The binder covered a mostly β-strand surface of its target, a polymer-forming cytoskeletal protein from Desulfobacterales. The structures and binding effects described here were all computed, and experiments would be needed to confirm them.

Target sequence: MDSRQKGLSIIDGGLSIEGTLTVKGTLVIKGDVRGTIDGESLVIAAGGRVRATVRVTEMTVGGEFEGDAAVDRDLVILATGSCAGKVACRMLRMEKGGRLNTEVACNGG

Starting binder sequence: SNASPVRRRTLKDPLGGGDDPIEIEYTLDYATARLRPGPKASPERRQRLMQLAARLLREILAEAEEQ

Predicted complex (target, then binder):
């Protein structure tokens, strides 16, 4: 039970970070992040704002995301979430109320 | 009142000319799409499949909201 402990990292509201984040385990973003994120599980909480290039295994969007996201498996857009840009995944789930606009990237003139 | 029943659809060749099915499962509360691009699908074709899936889920959830 204890042999497979993965970290939990939280960027709380009030933090504004620009740079490259490499995270093992789960990263929860309640603040503002710009740049590049490489990790395993990314959760953008309600109120969180992310403008980044993302490479993760799983991504849940309850706040705002804009950018390019390569999600190896599951992309989940919660009812409070907004996701825009060039995204890819194997499974897409959208809750009623969630927004996903990948055509903006295609039309990006 | 009642949770709506889960509905399923399979689009076997949604882009035409390939074997790139999309399997959709939905209720009034959410919709899920599983994308199965062929192993030789180009990056461009994979993006088209993703965009179509996103469009379909938005349309399904908008129609459910009208009910």
């Amino acid at each position: 039970m204890d042999s497979r402990q993965k970290g939990l990292s939280i960027i709380d509201g009030g933090l504004s970070i620009e740079g490259t984040l490499t995270v093992k385990g789960t990263l929860v973003i309640k603040g503002d992040v710009r740049g590049t994120i490489d990790g395993e599980s990314l959760v953008i909480a309600a109120g969180g704002r992310v403008r980044a290039t993302v490479r993760v295994t799983e991504m849940t969007v309850g706040g705002e995301f804009e950018g390019d996201a390569a999600v190896d498996r599951d992309l989940v857009i919660l009812a409070t979430g907004s996701c825009a840009g060039k995204v890819a995944c194997r499974m897409l789930r959208m809750e009623k109320g969630g927004r996903l606009n990948t055509e903006v990237a295609c039309n990006g003139g | 009142s009642n949770a709506s029943p889960v509905r399923r659809r399979t689009l076997k060749d949604p882009l035409g000319g390939g074997d790139d099915p999309i399997e959709i499962e939905y209720t009034l509360d959410y919709a899920t799409a599983r994308l199965r691009p062929g192993p030789k699908a180009s990056p461009e074709r994979r993006q088209r499949l993703m965009q179509l899936a996103a469009r379909l889920l938005r349309e399904i959830l908008a129609e459910a909201e009208e009910q």

The binder's third strand ran alongside a target strand, with backbone hydrogen bonds joining binder D29, A31, A33 and L35 to target K96, M94, L92 and R90, respectively. Its helix lay over the neighbouring surface, including target V87, L92, M94 and L100. Each variant was compared with its parent sequence, the best design up to that point.

One would have expected the A54D, R55D variant to bind far more weakly than the parent sequence. In the binder's helix, A54 had rested against target L100 and R55 had grazed target E103, but the variant could not be placed with confidence. Carboxylates beside a leucine and a glutamate may both have been costly, as may the poor helix-forming tendency of aspartate.

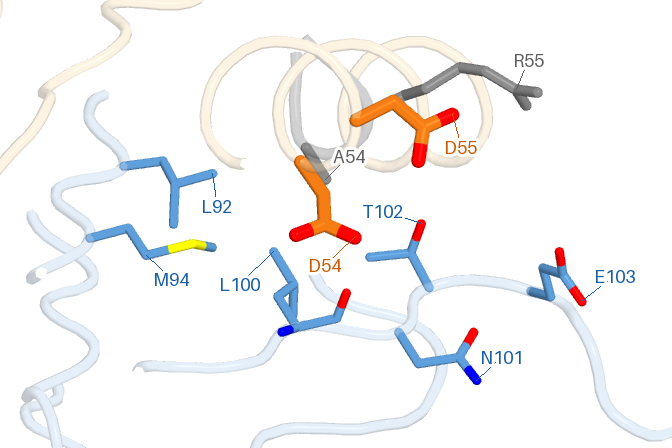
The A54D and R55D changes near target L100 and E103, with old side chains gray, new ones orange and target residues blue. The close-ups each come from a single predicted structure, whose polar contacts are dashed; the description keeps to bonds found in a majority of the models.

At first pass, A33G seemed to hurt predicted binding badly. Binder A33 had paired with target L92 through the backbone, and no reliable pose emerged with glycine. Glycine can make the same hydrogen bond, so the likelier problem was a more flexible strand or the missing methyl group.

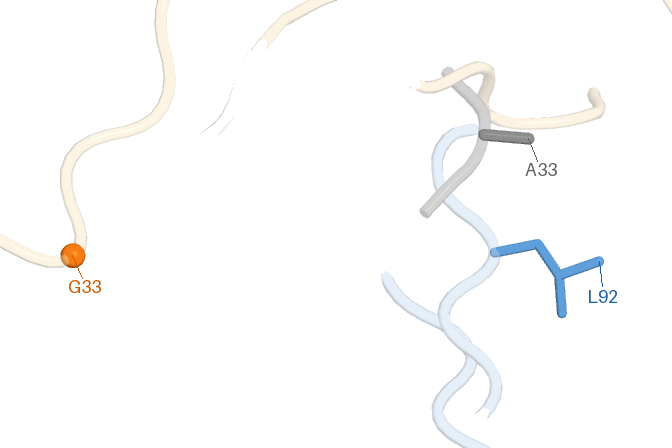
A33G beside target L92, with the variant laid onto the earlier design's pose.

According to the prediction, R34K left the binder no better or worse at holding the target. The arginine, in the pairing strand, had leaned on target M91, whereas the lysine only brushed R90 and M91. Binder Q51 also gained a hydrogen bond to the backbone of target E103. One long, positive side chain apparently served as well as another, and the parent sequence was retained.

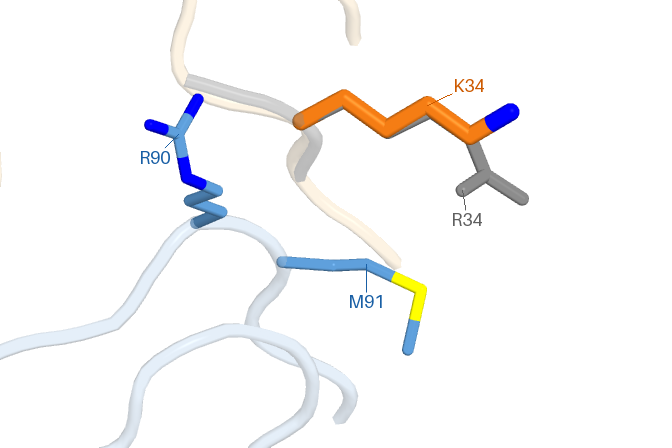
R34K beside target R90 and M91.

Computed binding after A31Q and M50E was sharply reduced. Binder A31 had paired with target M94, while M50 reached from the helix across target V87, A88, C89 and L92. The variant's placement was uncertain. A charge on that largely nonpolar patch was a plausible culprit, although the glutamine could also have contributed.

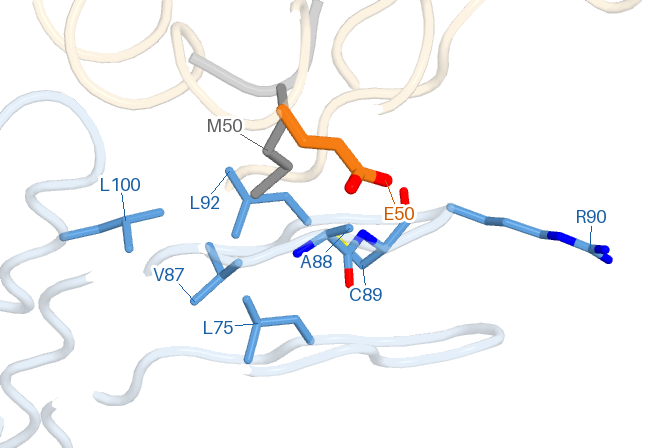
M50E near target V87, A88, C89 and L92, with the variant laid onto the earlier design's pose.

Adding L57R was predicted to make binding much weaker. The leucine had sat between the helix and target L92 and M94, and with arginine there was no trustworthy model of the complex. A long, charged side chain was probably hard to accommodate between those hydrophobic groups.

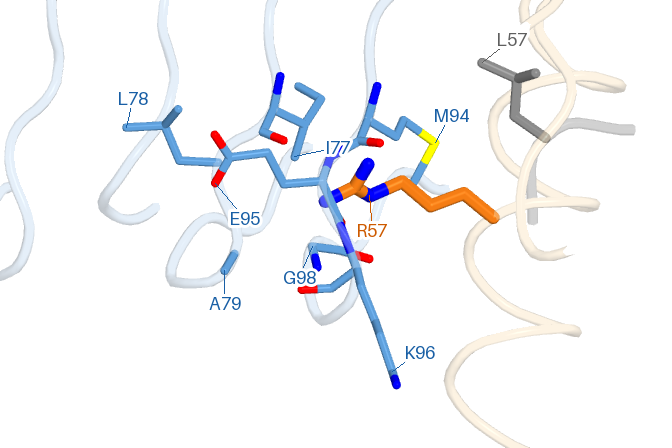
L57R near target M94, E95 and K96, with the variant laid onto the earlier design's pose.

The L61E variant was expected to bind more weakly than the parent sequence. Binder L61, a helical turn further along, had also touched target M94, and the glutamate variant found no convincing pose. The methionine presumably preferred a nonpolar neighbour.

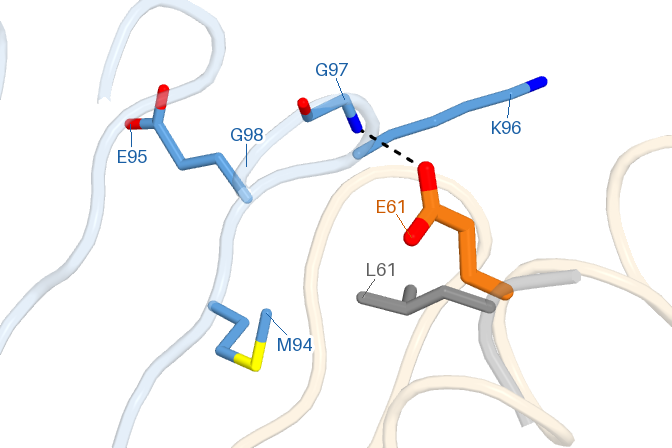
L61E near target M94, E95 and K96.

T32W appeared, in the calculation, to do serious harm to binding. This strand threonine had lain against target M91 and R93 and hydrogen-bonded to R93. With tryptophan the binder could not be positioned reliably, perhaps because the indole was too bulky to fit between those long side chains while the backbones stayed paired.

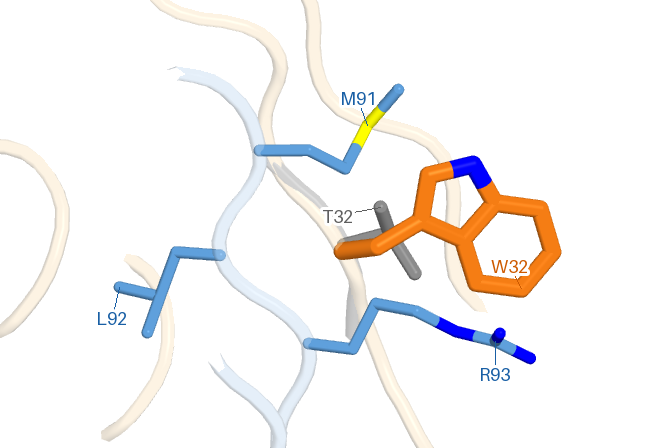
T32W beside target M91, L92 and R93.

The prediction had R58Q making the binder far better at holding the target. In the helix, the arginine had contacted target M94 and hydrogen-bonded to the backbone of L100. Glutamine preserved both interactions and also packed against L100. Its shorter, neutral side chain may have settled more easily on this hydrophobic surface while still satisfying the backbone. This variant became the parent sequence.

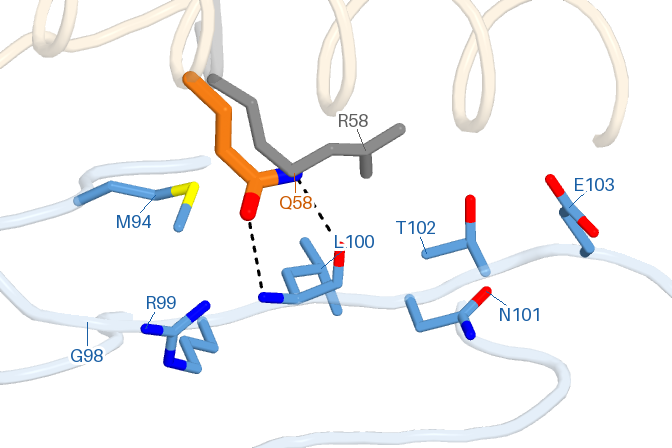
R58Q near target M94, R99 and L100.

Modelled binding after A33S and L57Y fell steeply. The parent's backbone bond from A33 to target L92, and the packing of L57 on target L92 and M94, gave way to an uncertain pose. Tyrosine may have crowded the leucine's space, or serine may have suited the strand poorly. The two effects could not be separated.

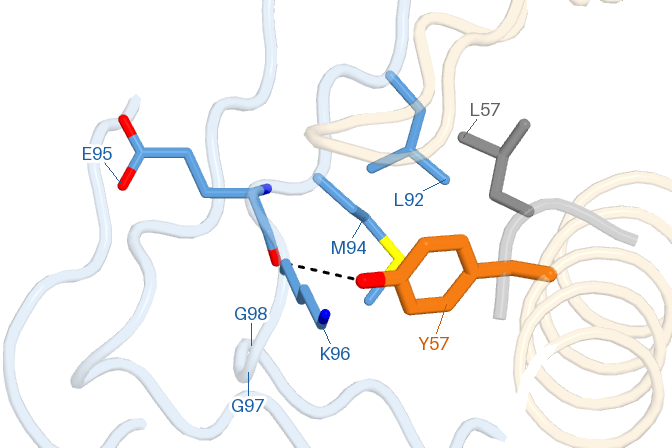
L57Y near target L92 and M94.

Introducing L57V was predicted to make little difference to binding. Valine reached target L92 and M94 just as leucine had. Taken with the arginine and tyrosine variants, this suggested that the site wanted a compact aliphatic group, with some latitude in length. The parent sequence kept its leucine.

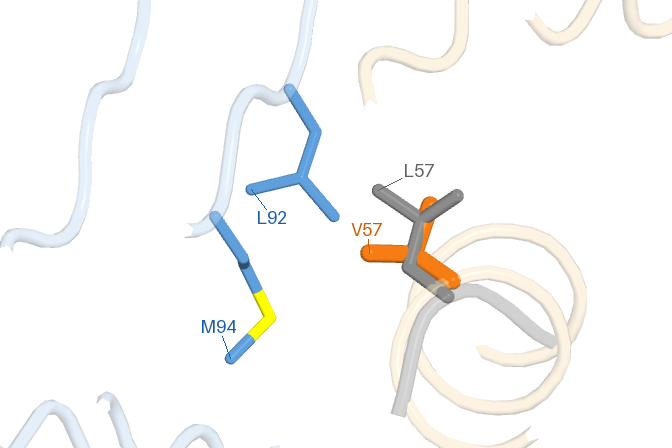
L57V beside target L92 and M94.

One would have expected the L28D variant to bind more tightly than the parent sequence. In the loop before the pairing strand, L28 had made a backbone hydrogen bond to target K96, whereas the aspartate barely reached that residue. The contacts therefore did not explain the gain, though a looser attraction to the lysine was conceivable. The change was carried forward.

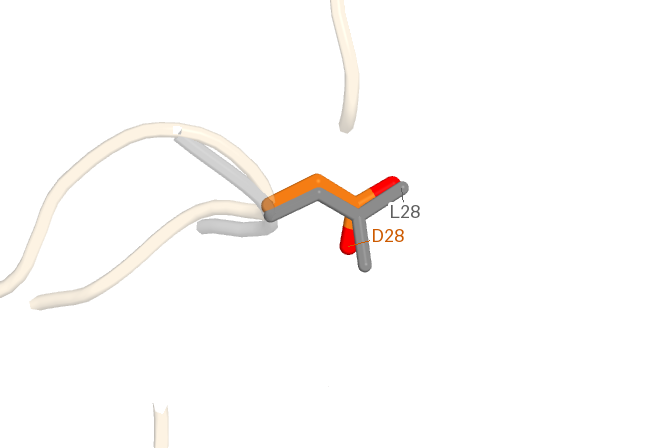
L28D, with no target residue close enough to be drawn.

Together, Y30S and L61A looked very damaging to predicted binding. Binder Y30 had lain across target R93 and E95, while serine only skimmed the stretch from R93 to K96. Binder L61, by then touching both target M94 and K96, became an alanine with no lasting contact. Both strand and helix lost packing, so neither change could be singled out.

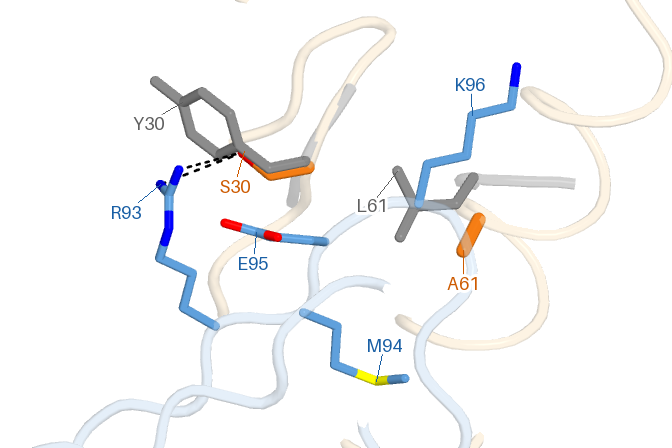
Y30S and L61A near target R93, M94, E95 and K96.

According to the prediction, P21I and I22L made the binder better at holding the target. Both lay in its second strand and had no persistent target contact before or after, and binder T32 actually lost its packing on target R93. Any benefit was presumably indirect. Replacing proline might have regularized the binder's own sheet, but neither change was tested alone. Both entered the parent sequence.

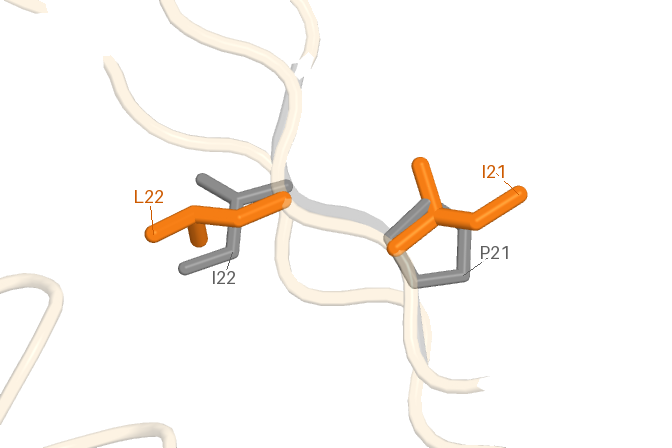
P21I and I22L, with no target residue close enough to be drawn.

Computed binding after L61M was essentially unchanged. Leucine had contacted target M94 and K96, whereas methionine shifted to E95 and K96, and binder E65 gained a hydrogen bond to the backbone of target G97. A sizeable nonpolar side chain seemed to be enough here, even without touching M94. The parent sequence stayed as it was.

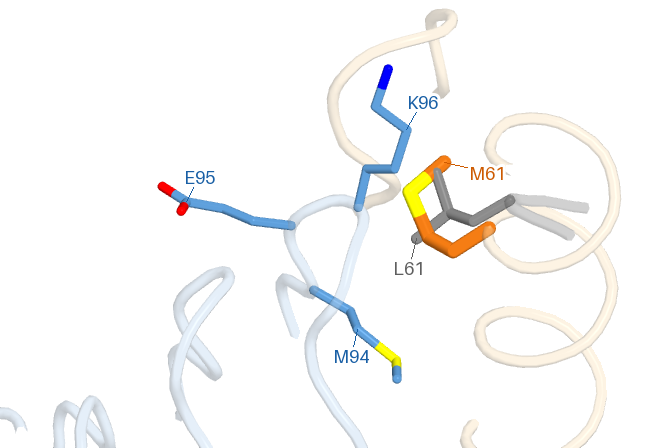
L61M near target M94, E95 and K96.

Adding A31I and L35F was predicted to weaken binding greatly. Both strand positions kept their backbone bonds, to target M94 and R90 respectively, and phenylalanine extended the leucine's packing on R90 to C89 and L92. Binder Y30 gained contact with target E95, while M50 lost target A88. The extra bulk may have disturbed the seating of the helix, but the contacts did not clearly account for so large a loss.

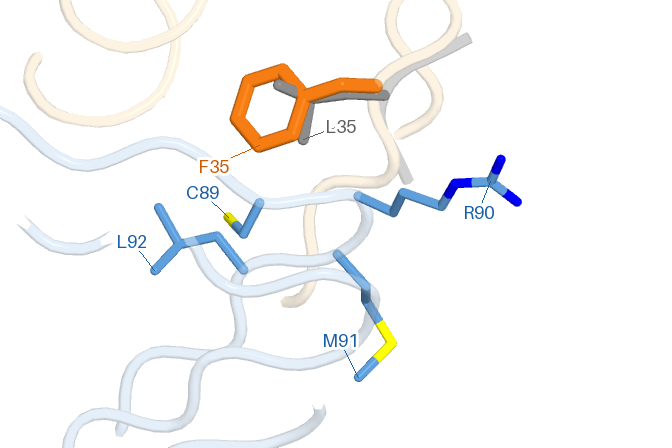
L35F beside target C89, R90, M91 and L92.

The A33E, L61N variant was expected to bind far more weakly than the parent sequence. E33 retained the alanine's backbone bond to target L92. N61 traded the leucine's packing on target M94 and K96 for hydrogen bonds to the backbone of M94 and E95, and binder D28 gained a backbone bond to target K96. Those bonds evidently did not compensate for the lost nonpolar packing, the new charge beside L92, or both.

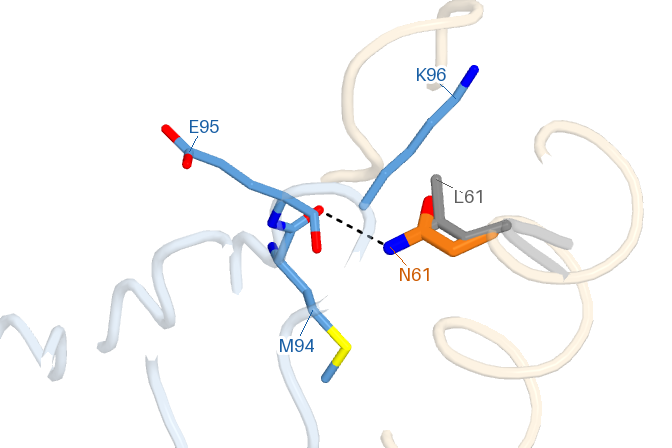
L61N near target M94, E95 and K96.

In the calculation, Q58Y seemed to hurt binding. Glutamine had packed against target M94 and L100 and hydrogen-bonded to the L100 backbone, whereas tyrosine held no stable contact, although binder T32 regained its packing on target R93. The rigid ring probably could not reach the backbone as glutamine and arginine had. The change was not kept.

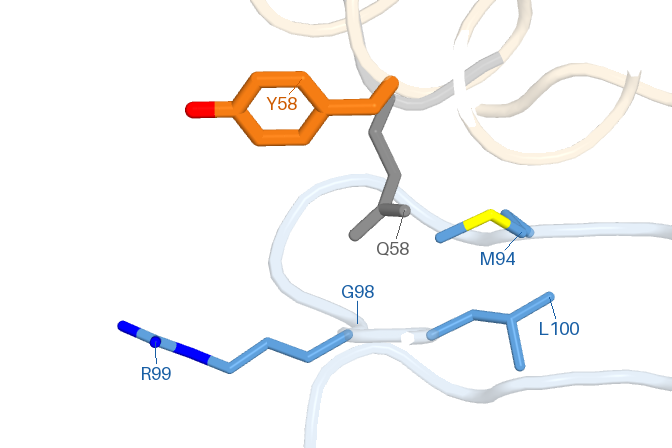
Q58Y near target M94, R99 and L100.

The best design overall carried P21I, I22L, L28D and R58Q. It had a confidently modelled interface and was predicted to bind far better than the starting design.

Final binder sequence: SNASPVRRRTLKDPLGGGDDILEIEYTDDYATARLRPGPKASPERRQRLMQLAARLLQEILAEAEEQ

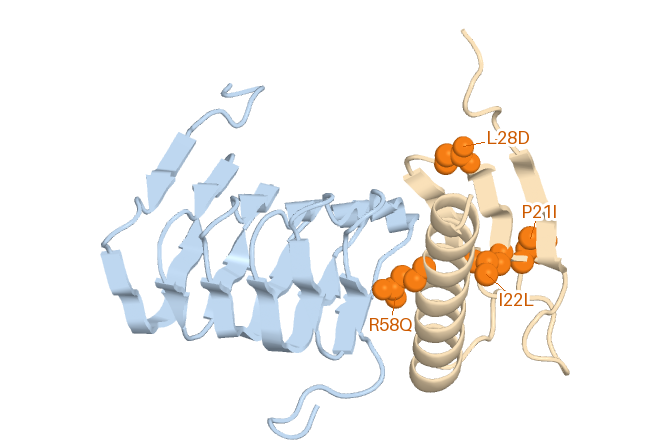
The final complex, with the target pale blue, the binder pale orange and side chains that differ from the start as orange spheres.

For this target, the predictions favored a strand paired with the R90 to K96 backbone through binder positions 29, 31, 33 and 35, together with a helix covering L92, M94 and L100. On the strand, they favored alanine over glycine at 33 and threonine over tryptophan at 32, and accepted arginine or lysine at 34. Keeping Y30, A31 and L35 looked prudent, though these were changed only in pairs.

On the helix, they favored leucine or valine at 57, leucine or methionine at 61, and above all glutamine at 58, where a neutral side chain could both pack and hydrogen-bond to the target backbone. The case for keeping M50 and A54 nonpolar again rested on paired changes. Aspartate at 28, and I21 with L22, were favored for reasons the contacts left unclear. The main things to avoid appeared to be charges on the hydrophobic patch, added bulk along the paired strand, and small or polar replacements for side chains that packed against the target.